# Designing a minibinder for the sulfur carrier protein ThiS

How can a helical protein cover an exposed hydrophobic patch on a β-sheet while satisfying the polar groups around it? This is the problem posed by the sulfur carrier protein ThiS from a Bacteroidales bacterium. Its strands present alanine, isoleucine and leucine, while the neighbouring loops offer amides, hydroxyls and charges that are costly to bury without a partner.

Target sequence: MTIYLNNEPIKLEKSIFLSDFLKQKNISTQGIAIAIDQTIIPRTQWEETLLMPDQKILIIHAVTGG

Starting binder, 84 residues: SLFASAGVRFLQRRYAKLIREAAETGDYEELQKLAKKLPDELASKLIEVIMIIDMREEMDKEDYEAKVEEKKEEFLEAIAEYYQ

Computed backbone of the complex, before any changes:
Amino acid sequence: MTIYLNNEPIKLEKSIFLSDFLKQKNISTQGIAIAIDQTIIPRTQWEETLLMPDQKILIIHAVTGG
Amino acid sequence: SLFASAGVRFLQRRYAKLIREAAETGDYEELQKLAKKLPDELASKLIEVIMIIDMREEMDKEDYEAKVEEKKEEFLEAIAEYYQ
Repeated sequence: MTIYLNNEPIKLEKSIFLSDFLKQKNISTQGIAIAIDQTIIPRTQWEETLLMPDQKILIIHAVTGG
Repeated sequence: SLFASAGVRFLQRRYAKLIREAAETGDYEELQKLAKKLPDELASKLIEVIMIIDMREEMDKEDYEAKVEEKKEEFLEAIAEYYQ
């Protein structure tokens, strides 16, 4: 299956939770916000949000401005 | 911009007010609903504003306010460019 992170395709063998995806990519969870398909995913939902095929994930960092 | 119409300026002021209110309360529910009705180009910029508001309690107040203002101006500018 394929998802998109900041417009770059990423292949996954199966659906995984958003929290597990962040771990696999070594993405720090501090100071970030995440949207999937233009819907904000509050951090309290990251462990229960299952990534689905063709989803568009946007991650921004508070410090980088964008 | 010198080319923004009166209708575009009213739209910009309406969104600026909504963004200010959401930034002060942390409640971005109305902005989220509006983003789903916008063209993708504008929706993407509004979502960036909402993402900063979502981090409200994790940021220093001065940094938060500056970042909200920065992303708000980018969104308002996109409105003017889209409807010019």

All structures and binding changes here come from a model's prediction of each interface, not from measurement. Each design is made from, and compared with, the best one so far, called the reference.

## Met51Phe + Met59Val

Met51Phe + Met59Val is predicted to bind worse, so the starting binder remains the reference. Met51, on the binder's third helix, lies across target Ala33, Ile34, Ala35, Ile40, Leu58, Ile59 and Ile60, while Met59, in a binder loop, touches target Ala62. The new design has no reliable placement. A rigid ring may fit the sheet poorly, but either substitution could be responsible.

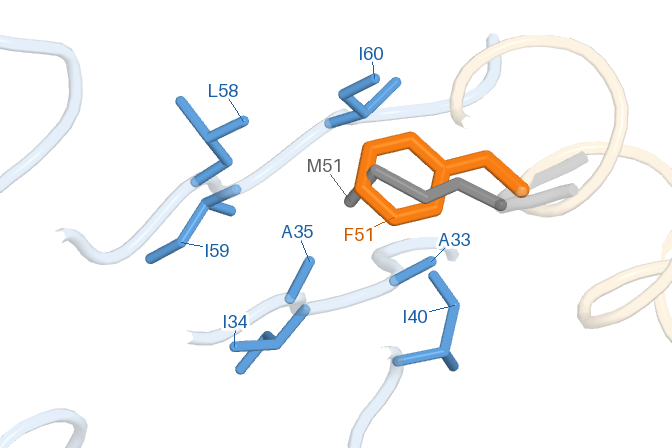
Met51Phe is shown with the old side chain gray, the new one orange, and target residues, including Ala33, Ile40 and Ile60, blue. These views use one predicted model apiece and draw its polar contacts as dashes; the discussion ignores those that don't recur across predictions.

## Ser44Asn + Ile47Met

Ser44Asn + Ile47Met is predicted to boost binding greatly and becomes the reference. Binder Ser44 only grazes target Gln38, whereas the longer asparagine hydrogen-bonds to target Asn7 and rests against Leu58. Position 47 touches target Gln38 before and after. Elsewhere, binder Ile52 gains contact with target Ile60, and some contacts lapse, including binder Glu58's salt bridge to target Arg43. The new hydrogen bond plausibly helps, though neither substitution is tested alone.

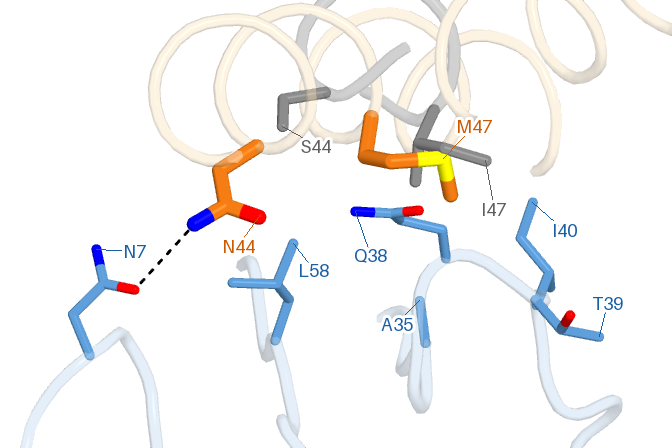
Ser44Asn + Ile47Met appears with target Asn7, Gln38, Ile40 and Leu58.

## Gln32Leu + Met51Phe

With Gln32Leu + Met51Phe, the design is predicted to bind far worse and is set aside. Binder Gln32 hydrogen-bonds to the backbone of target Gln38, which a leucine side chain cannot do, and phenylalanine again replaces the methionine covering the strands. Both changes could matter, but the modelled complex is too uncertain to show new contacts.

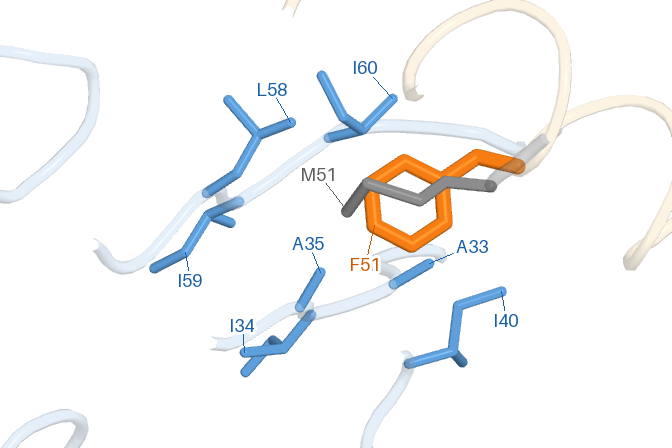
Met51Phe is seen among target Ala33, Ala35, Ile40 and Ile60.

## Met55Leu

Met55Leu is predicted to boost binding and is carried forward. Both side chains touch target Gly31, Ile32, Ala33 and Ala62. Elsewhere, binder Gln32 moves its hydrogen bond to the backbone of target Ile40, Lys36 gains one to target Thr39, and Met47 reaches target Ile40, although Asn44 leaves target Leu58. Leucine may cover the same surface with less flexibility to lose.

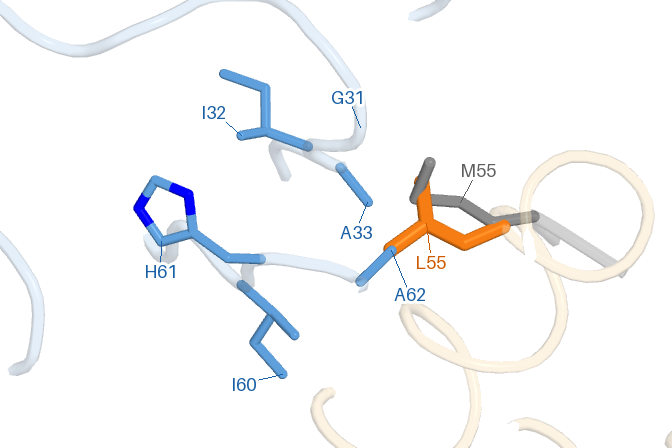
Met55Leu is drawn beside target Gly31, Ile32, Ala33 and Ala62.

## Ala43Leu

Ala43Leu is predicted to diminish binding sharply, and alanine stays. Its methyl group sits against target Gln38. No dependable complex emerges with leucine, so crowding of that target loop is a reasonable but unconfirmed explanation.

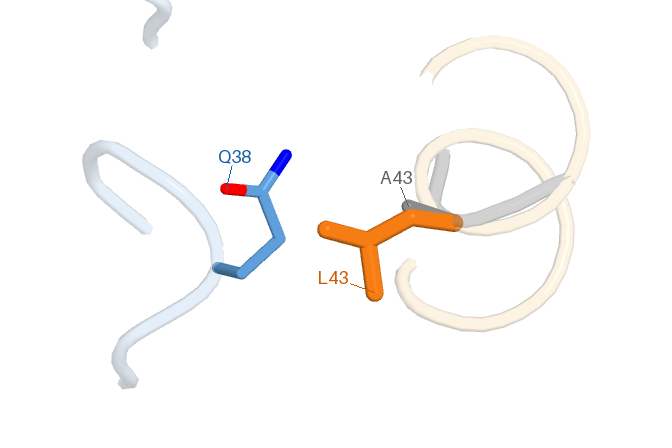
Ala43Leu, overlaid on the reference pose, is shown with target Gln38.

## Met59Leu

Met59Leu leaves predicted binding about the same, and the reference stands. Either side chain reaches target Ala62 from the binder's loop, although binder Glu48 loses contact with target Ile60. This edge position appears to accept either hydrophobic shape.

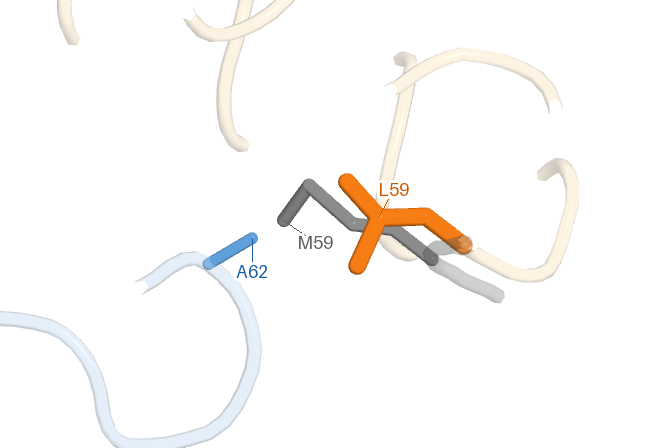
Met59Leu is pictured next to target Ala62.

## Met51Arg + Leu55Ala

The design carrying Met51Arg + Leu55Ala is predicted to bind much worse and is dropped. The original side chains cover the target's hydrophobic strands, meeting at its Ala33. Their replacements cannot be placed with confidence. Arginine would bring charge onto a nonpolar surface and alanine would leave part of it uncovered, so both are plausible liabilities.

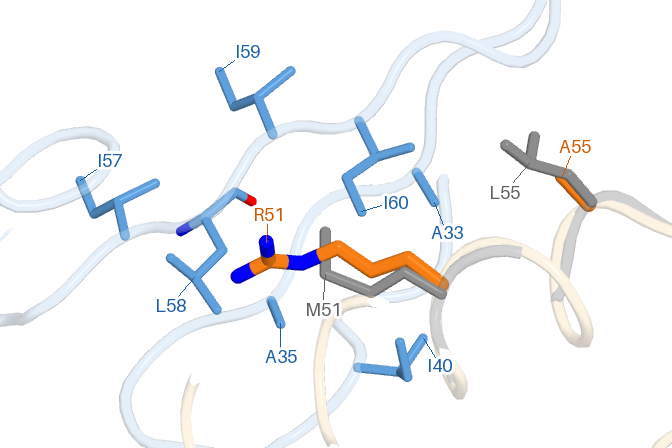
Met51Arg + Leu55Ala is superimposed on the reference pose near target Ala33, Ala35, Ile40 and Ile60.

## Ile52Ala

Ile52Ala leaves predicted binding essentially unchanged, so the reference keeps isoleucine. Both residues merely brush target Ile60, suggesting that bulk here adds little. Binder Gln32 loses its hydrogen bond to target Ile40, perhaps offset by new ones from binder Asn44 to target Gln38 and from binder Lys67 to the backbone of target His61.

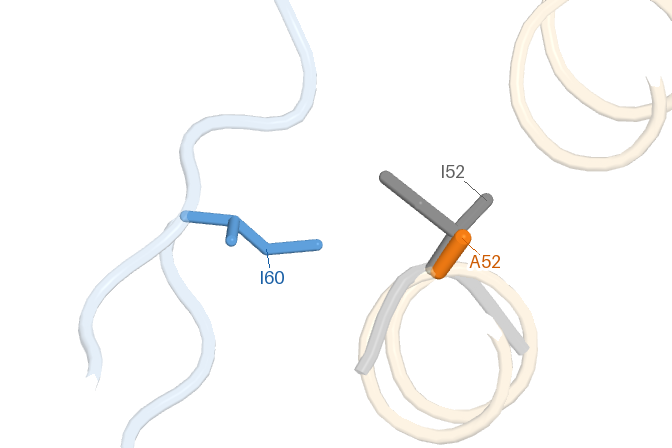
Ile52Ala is shown beside target Ile60.

## Met47His

Met47His is predicted to diminish binding severely and is not kept. Binder Met47 lies against target Gln38, Ile40 and Leu58, bridging loop and strand. Histidine's rigid, polar ring probably suits this space poorly, although the design's position on the target is unresolved.

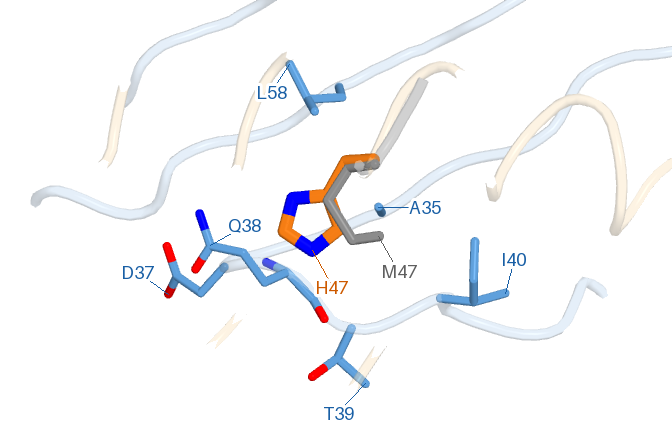
Met47His is laid over the reference pose with target Gln38, Ile40 and Leu58.

## Met47Leu

With Met47Leu, the design is predicted to bind far worse, so methionine remains. Leucine still touches target Gln38 and Ile40, but meets Ala35 in place of Leu58. Binder Lys36 and Ala43 lose their packing against target Gln38, and binder Asp40 loses its salt bridge to target Lys56, although binder Glu58 regains one with target Arg43. Together with the histidine result, this suggests that methionine's reach and flexibility matter beyond hydrophobicity alone.

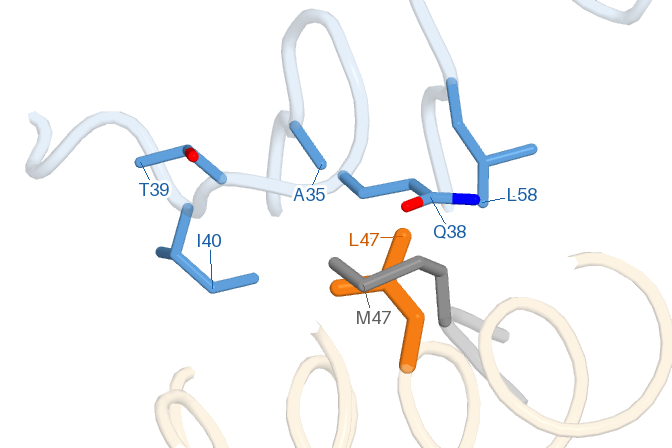
Met47Leu appears among target Ala35, Gln38, Ile40 and Leu58.

## Met51Val + Leu55Val

Met51Val + Leu55Val is predicted to bind much worse and is discarded. Binder Val51 touches only target Ala33, Ile60 and Ala62, giving up most of methionine's footprint, and binder Val55 retains only target Ala62. The binder shifts, and its Met59 loses contact with that alanine. Short, β-branched valines probably cannot fill the space, and they also tend to destabilize helices.

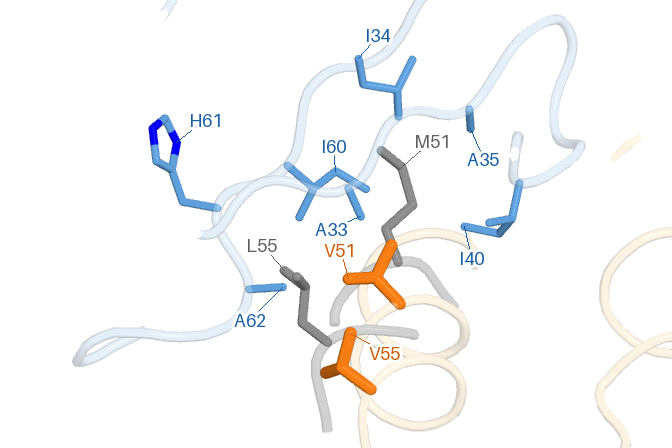
Met51Val + Leu55Val is drawn with target Ala33, Ile40, Ile60 and Ala62.

## Tyr28Phe + Ala35Tyr

Together, Tyr28Phe + Ala35Tyr are predicted to diminish binding greatly, and neither is retained. Binder Tyr28 leans on target Ile40, and binder Ala35 on target Gln38. The new design yields no trustworthy arrangement. A large ring replacing alanine may crowd the target loop, but the lost hydroxyl at binder position 28 could also contribute.

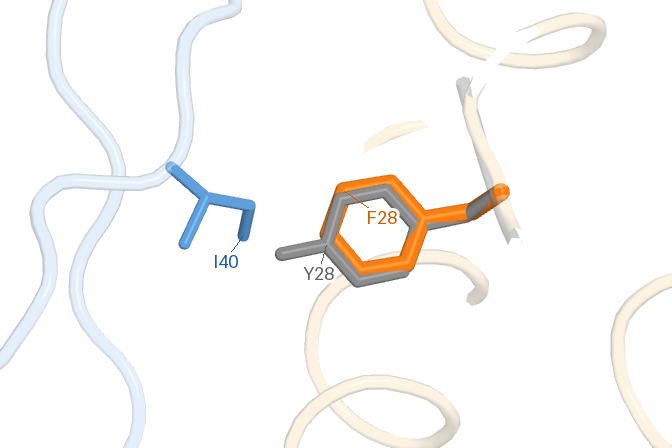
Tyr28Phe, overlaid on the reference pose, is seen beside target Ile40.

## Asn44Gln + Glu58Met

Asn44Gln + Glu58Met is predicted to bind better and becomes the reference. Glutamine, one methylene longer, keeps the hydrogen bond to target Asn7 and also reaches target Leu58. Binder Glu58 only skims target Gly31 and Arg43, whereas methionine settles against Gly31. Binder Lys36 exchanges packing against target Gln38 for a hydrogen bond to its backbone. Closer contact at either substituted position could explain the gain.

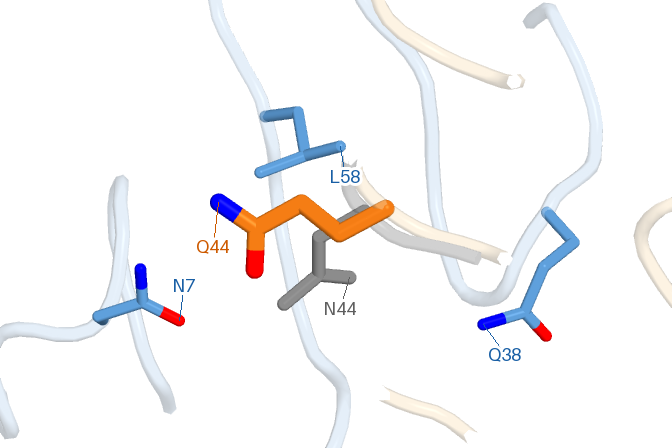
Asn44Gln is shown with target Asn7, Gln38 and Leu58.

## Glu57Asp

Glu57Asp makes little difference to predicted binding, and the reference is unchanged. Neither side chain has a lasting contact with the target, so shortening it while keeping its charge presumably leaves the interface undisturbed.

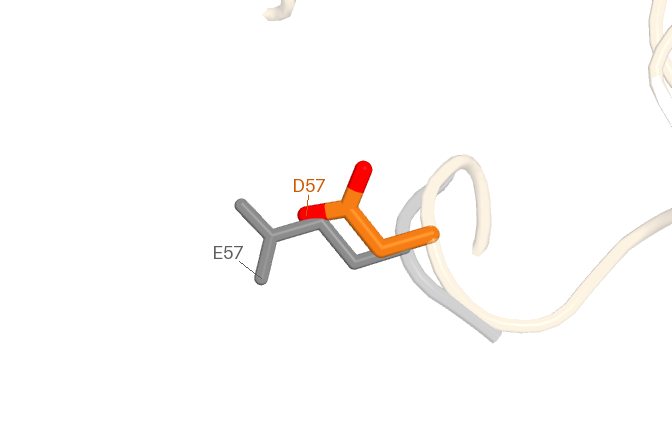
Glu57Asp is pictured with no target residue close enough to draw.

## Met51Tyr + Met58Asn

Met51Tyr + Met58Asn is predicted to bind far worse, and both methionines stay. Binder Met51 spans the target's strands and binder Met58 touches target Gly31, but where their replacements would sit is uncertain. Tyrosine may force a bulky ring and a hydroxyl onto the nonpolar patch, while the shorter, polar asparagine could give up the contact at its edge.

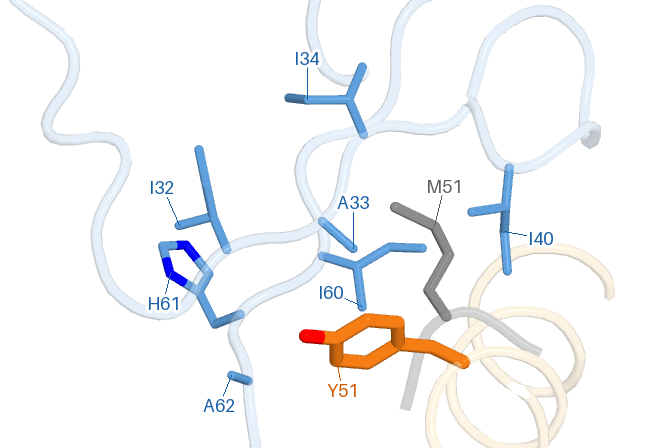
Met51Tyr appears among target Ala33, Ile34, Ile40 and Ile60.

## Asp54Gln

Asp54Gln is predicted to diminish binding, so aspartate stays. Both residues touch target Ile40, but binder Met51 now loses contact with that isoleucine, and binder Lys36 trades its hydrogen bond to the backbone of target Gln38 for simple packing. The cost may therefore be indirect, arising from rearranged neighbours.

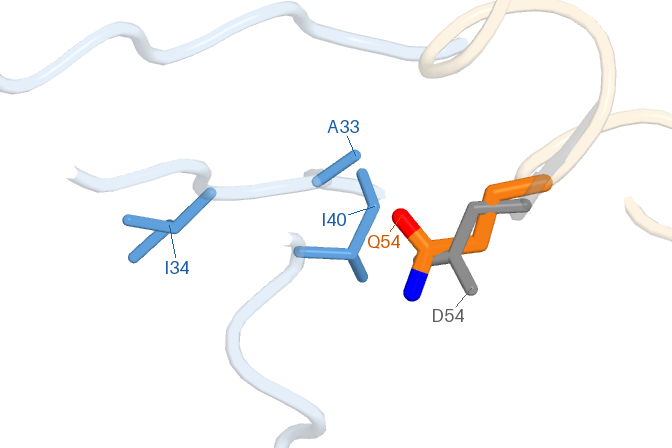
Asp54Gln is drawn with target Ala33, Ile34 and Ile40.

## Lys36Ile + Glu48Arg

With Lys36Ile + Glu48Arg, the design is predicted to bind much worse and is set aside. Lys36, on the binder's second helix, hydrogen-bonds to target Thr39 and the backbone of Gln38, whereas isoleucine only grazes Gln38. Binder Gln32 also loses its hydrogen bond to target Ile40, and binder Ala35 leaves target Gln38. Arginine packs more closely against target Ile60 than glutamate does. The lost hydrogen bonds are a likely cause, though the charge reversal may contribute.

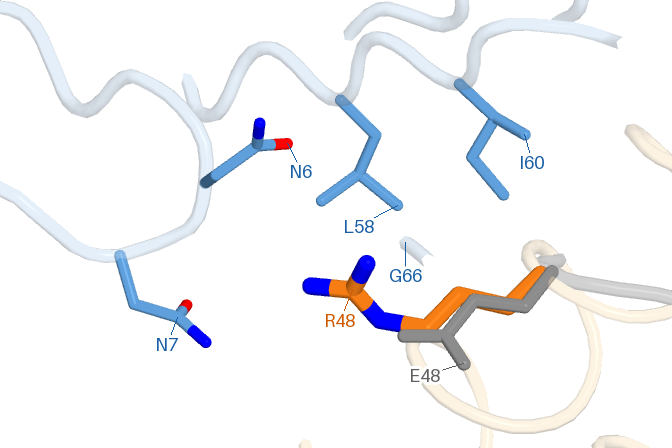
Glu48Arg is seen near target Asn6, Asn7, Leu58 and Ile60.

## Glu48Thr

Glu48Thr is predicted to bind about as well as the reference, which keeps glutamate. Each side chain only skims target Ile60, suggesting that the negative charge here is dispensable.

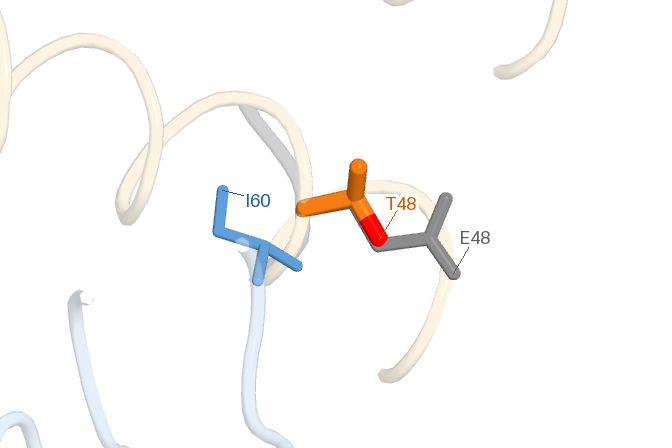
Glu48Thr is shown beside target Ile60.

## Leu2Ala + Ala6Phe

Leu2Ala + Ala6Phe has no appreciable effect on predicted binding and is not carried forward. These positions, in the binder's opening loop and first helix, make no persistent target contact before or after, which probably explains their tolerance.

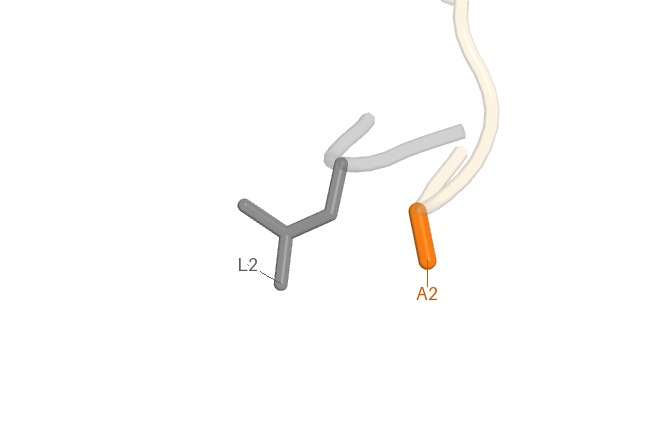
Leu2Ala is pictured with the old binder laid onto the new pose and no target residue near enough to draw.

## What ThiS asks of a binder

The best design combines Ser44Gln + Ile47Met + Met55Leu + Glu58Met. It is predicted to bind far better than the starting binder, with a confidently modelled interface.

Final binder: SLFASAGVRFLQRRYAKLIREAAETGDYEELQKLAKKLPDELAQKLMEVIMIIDLREMMDKEDYEAKVEEKKEEFLEAIAEYYQ

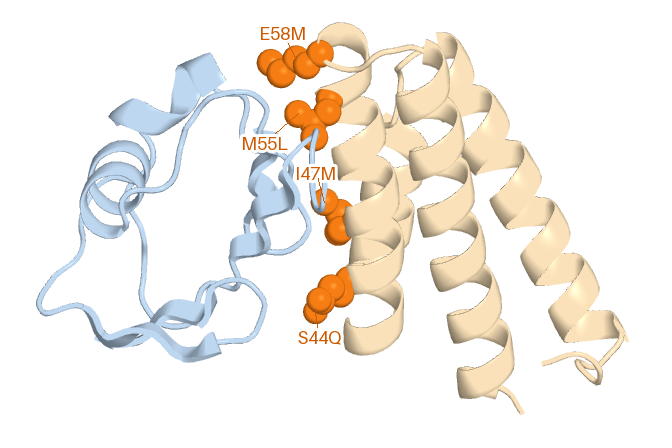
The whole final complex is shown with the target pale blue, the binder pale orange, and side chains that differ from the start as orange spheres.

The predictions favor a hydrophobic stripe along the binder's third helix. Met51 covers the target's strands, Met47 rests against target Gln38 and Ile40, and Leu55 extends the cover to target Ile32 and Ala62. Flexible, unbranched methionine is preferred at binder positions 47 and 51, although every replacement at 51 comes with a second substitution. At the edge, binder Met58 meets target Gly31, and position 59 accepts methionine or leucine.

Around this stripe, the predictions favor polar partners for the target's loops: an amide at binder position 44 for target Asn7, binder Gln32 and Lys36 for target residues 38 to 40, and binder Asp40 opposite target Lys56. They disfavor bulk at binder position 43, and possibly 35, where alanines face target Gln38. Designs that shorten the central side chains, put rings or charge in their place, or remove the second helix's hydrogen-bonding groups are all predicted to bind worse, as is the one with glutamine at position 54.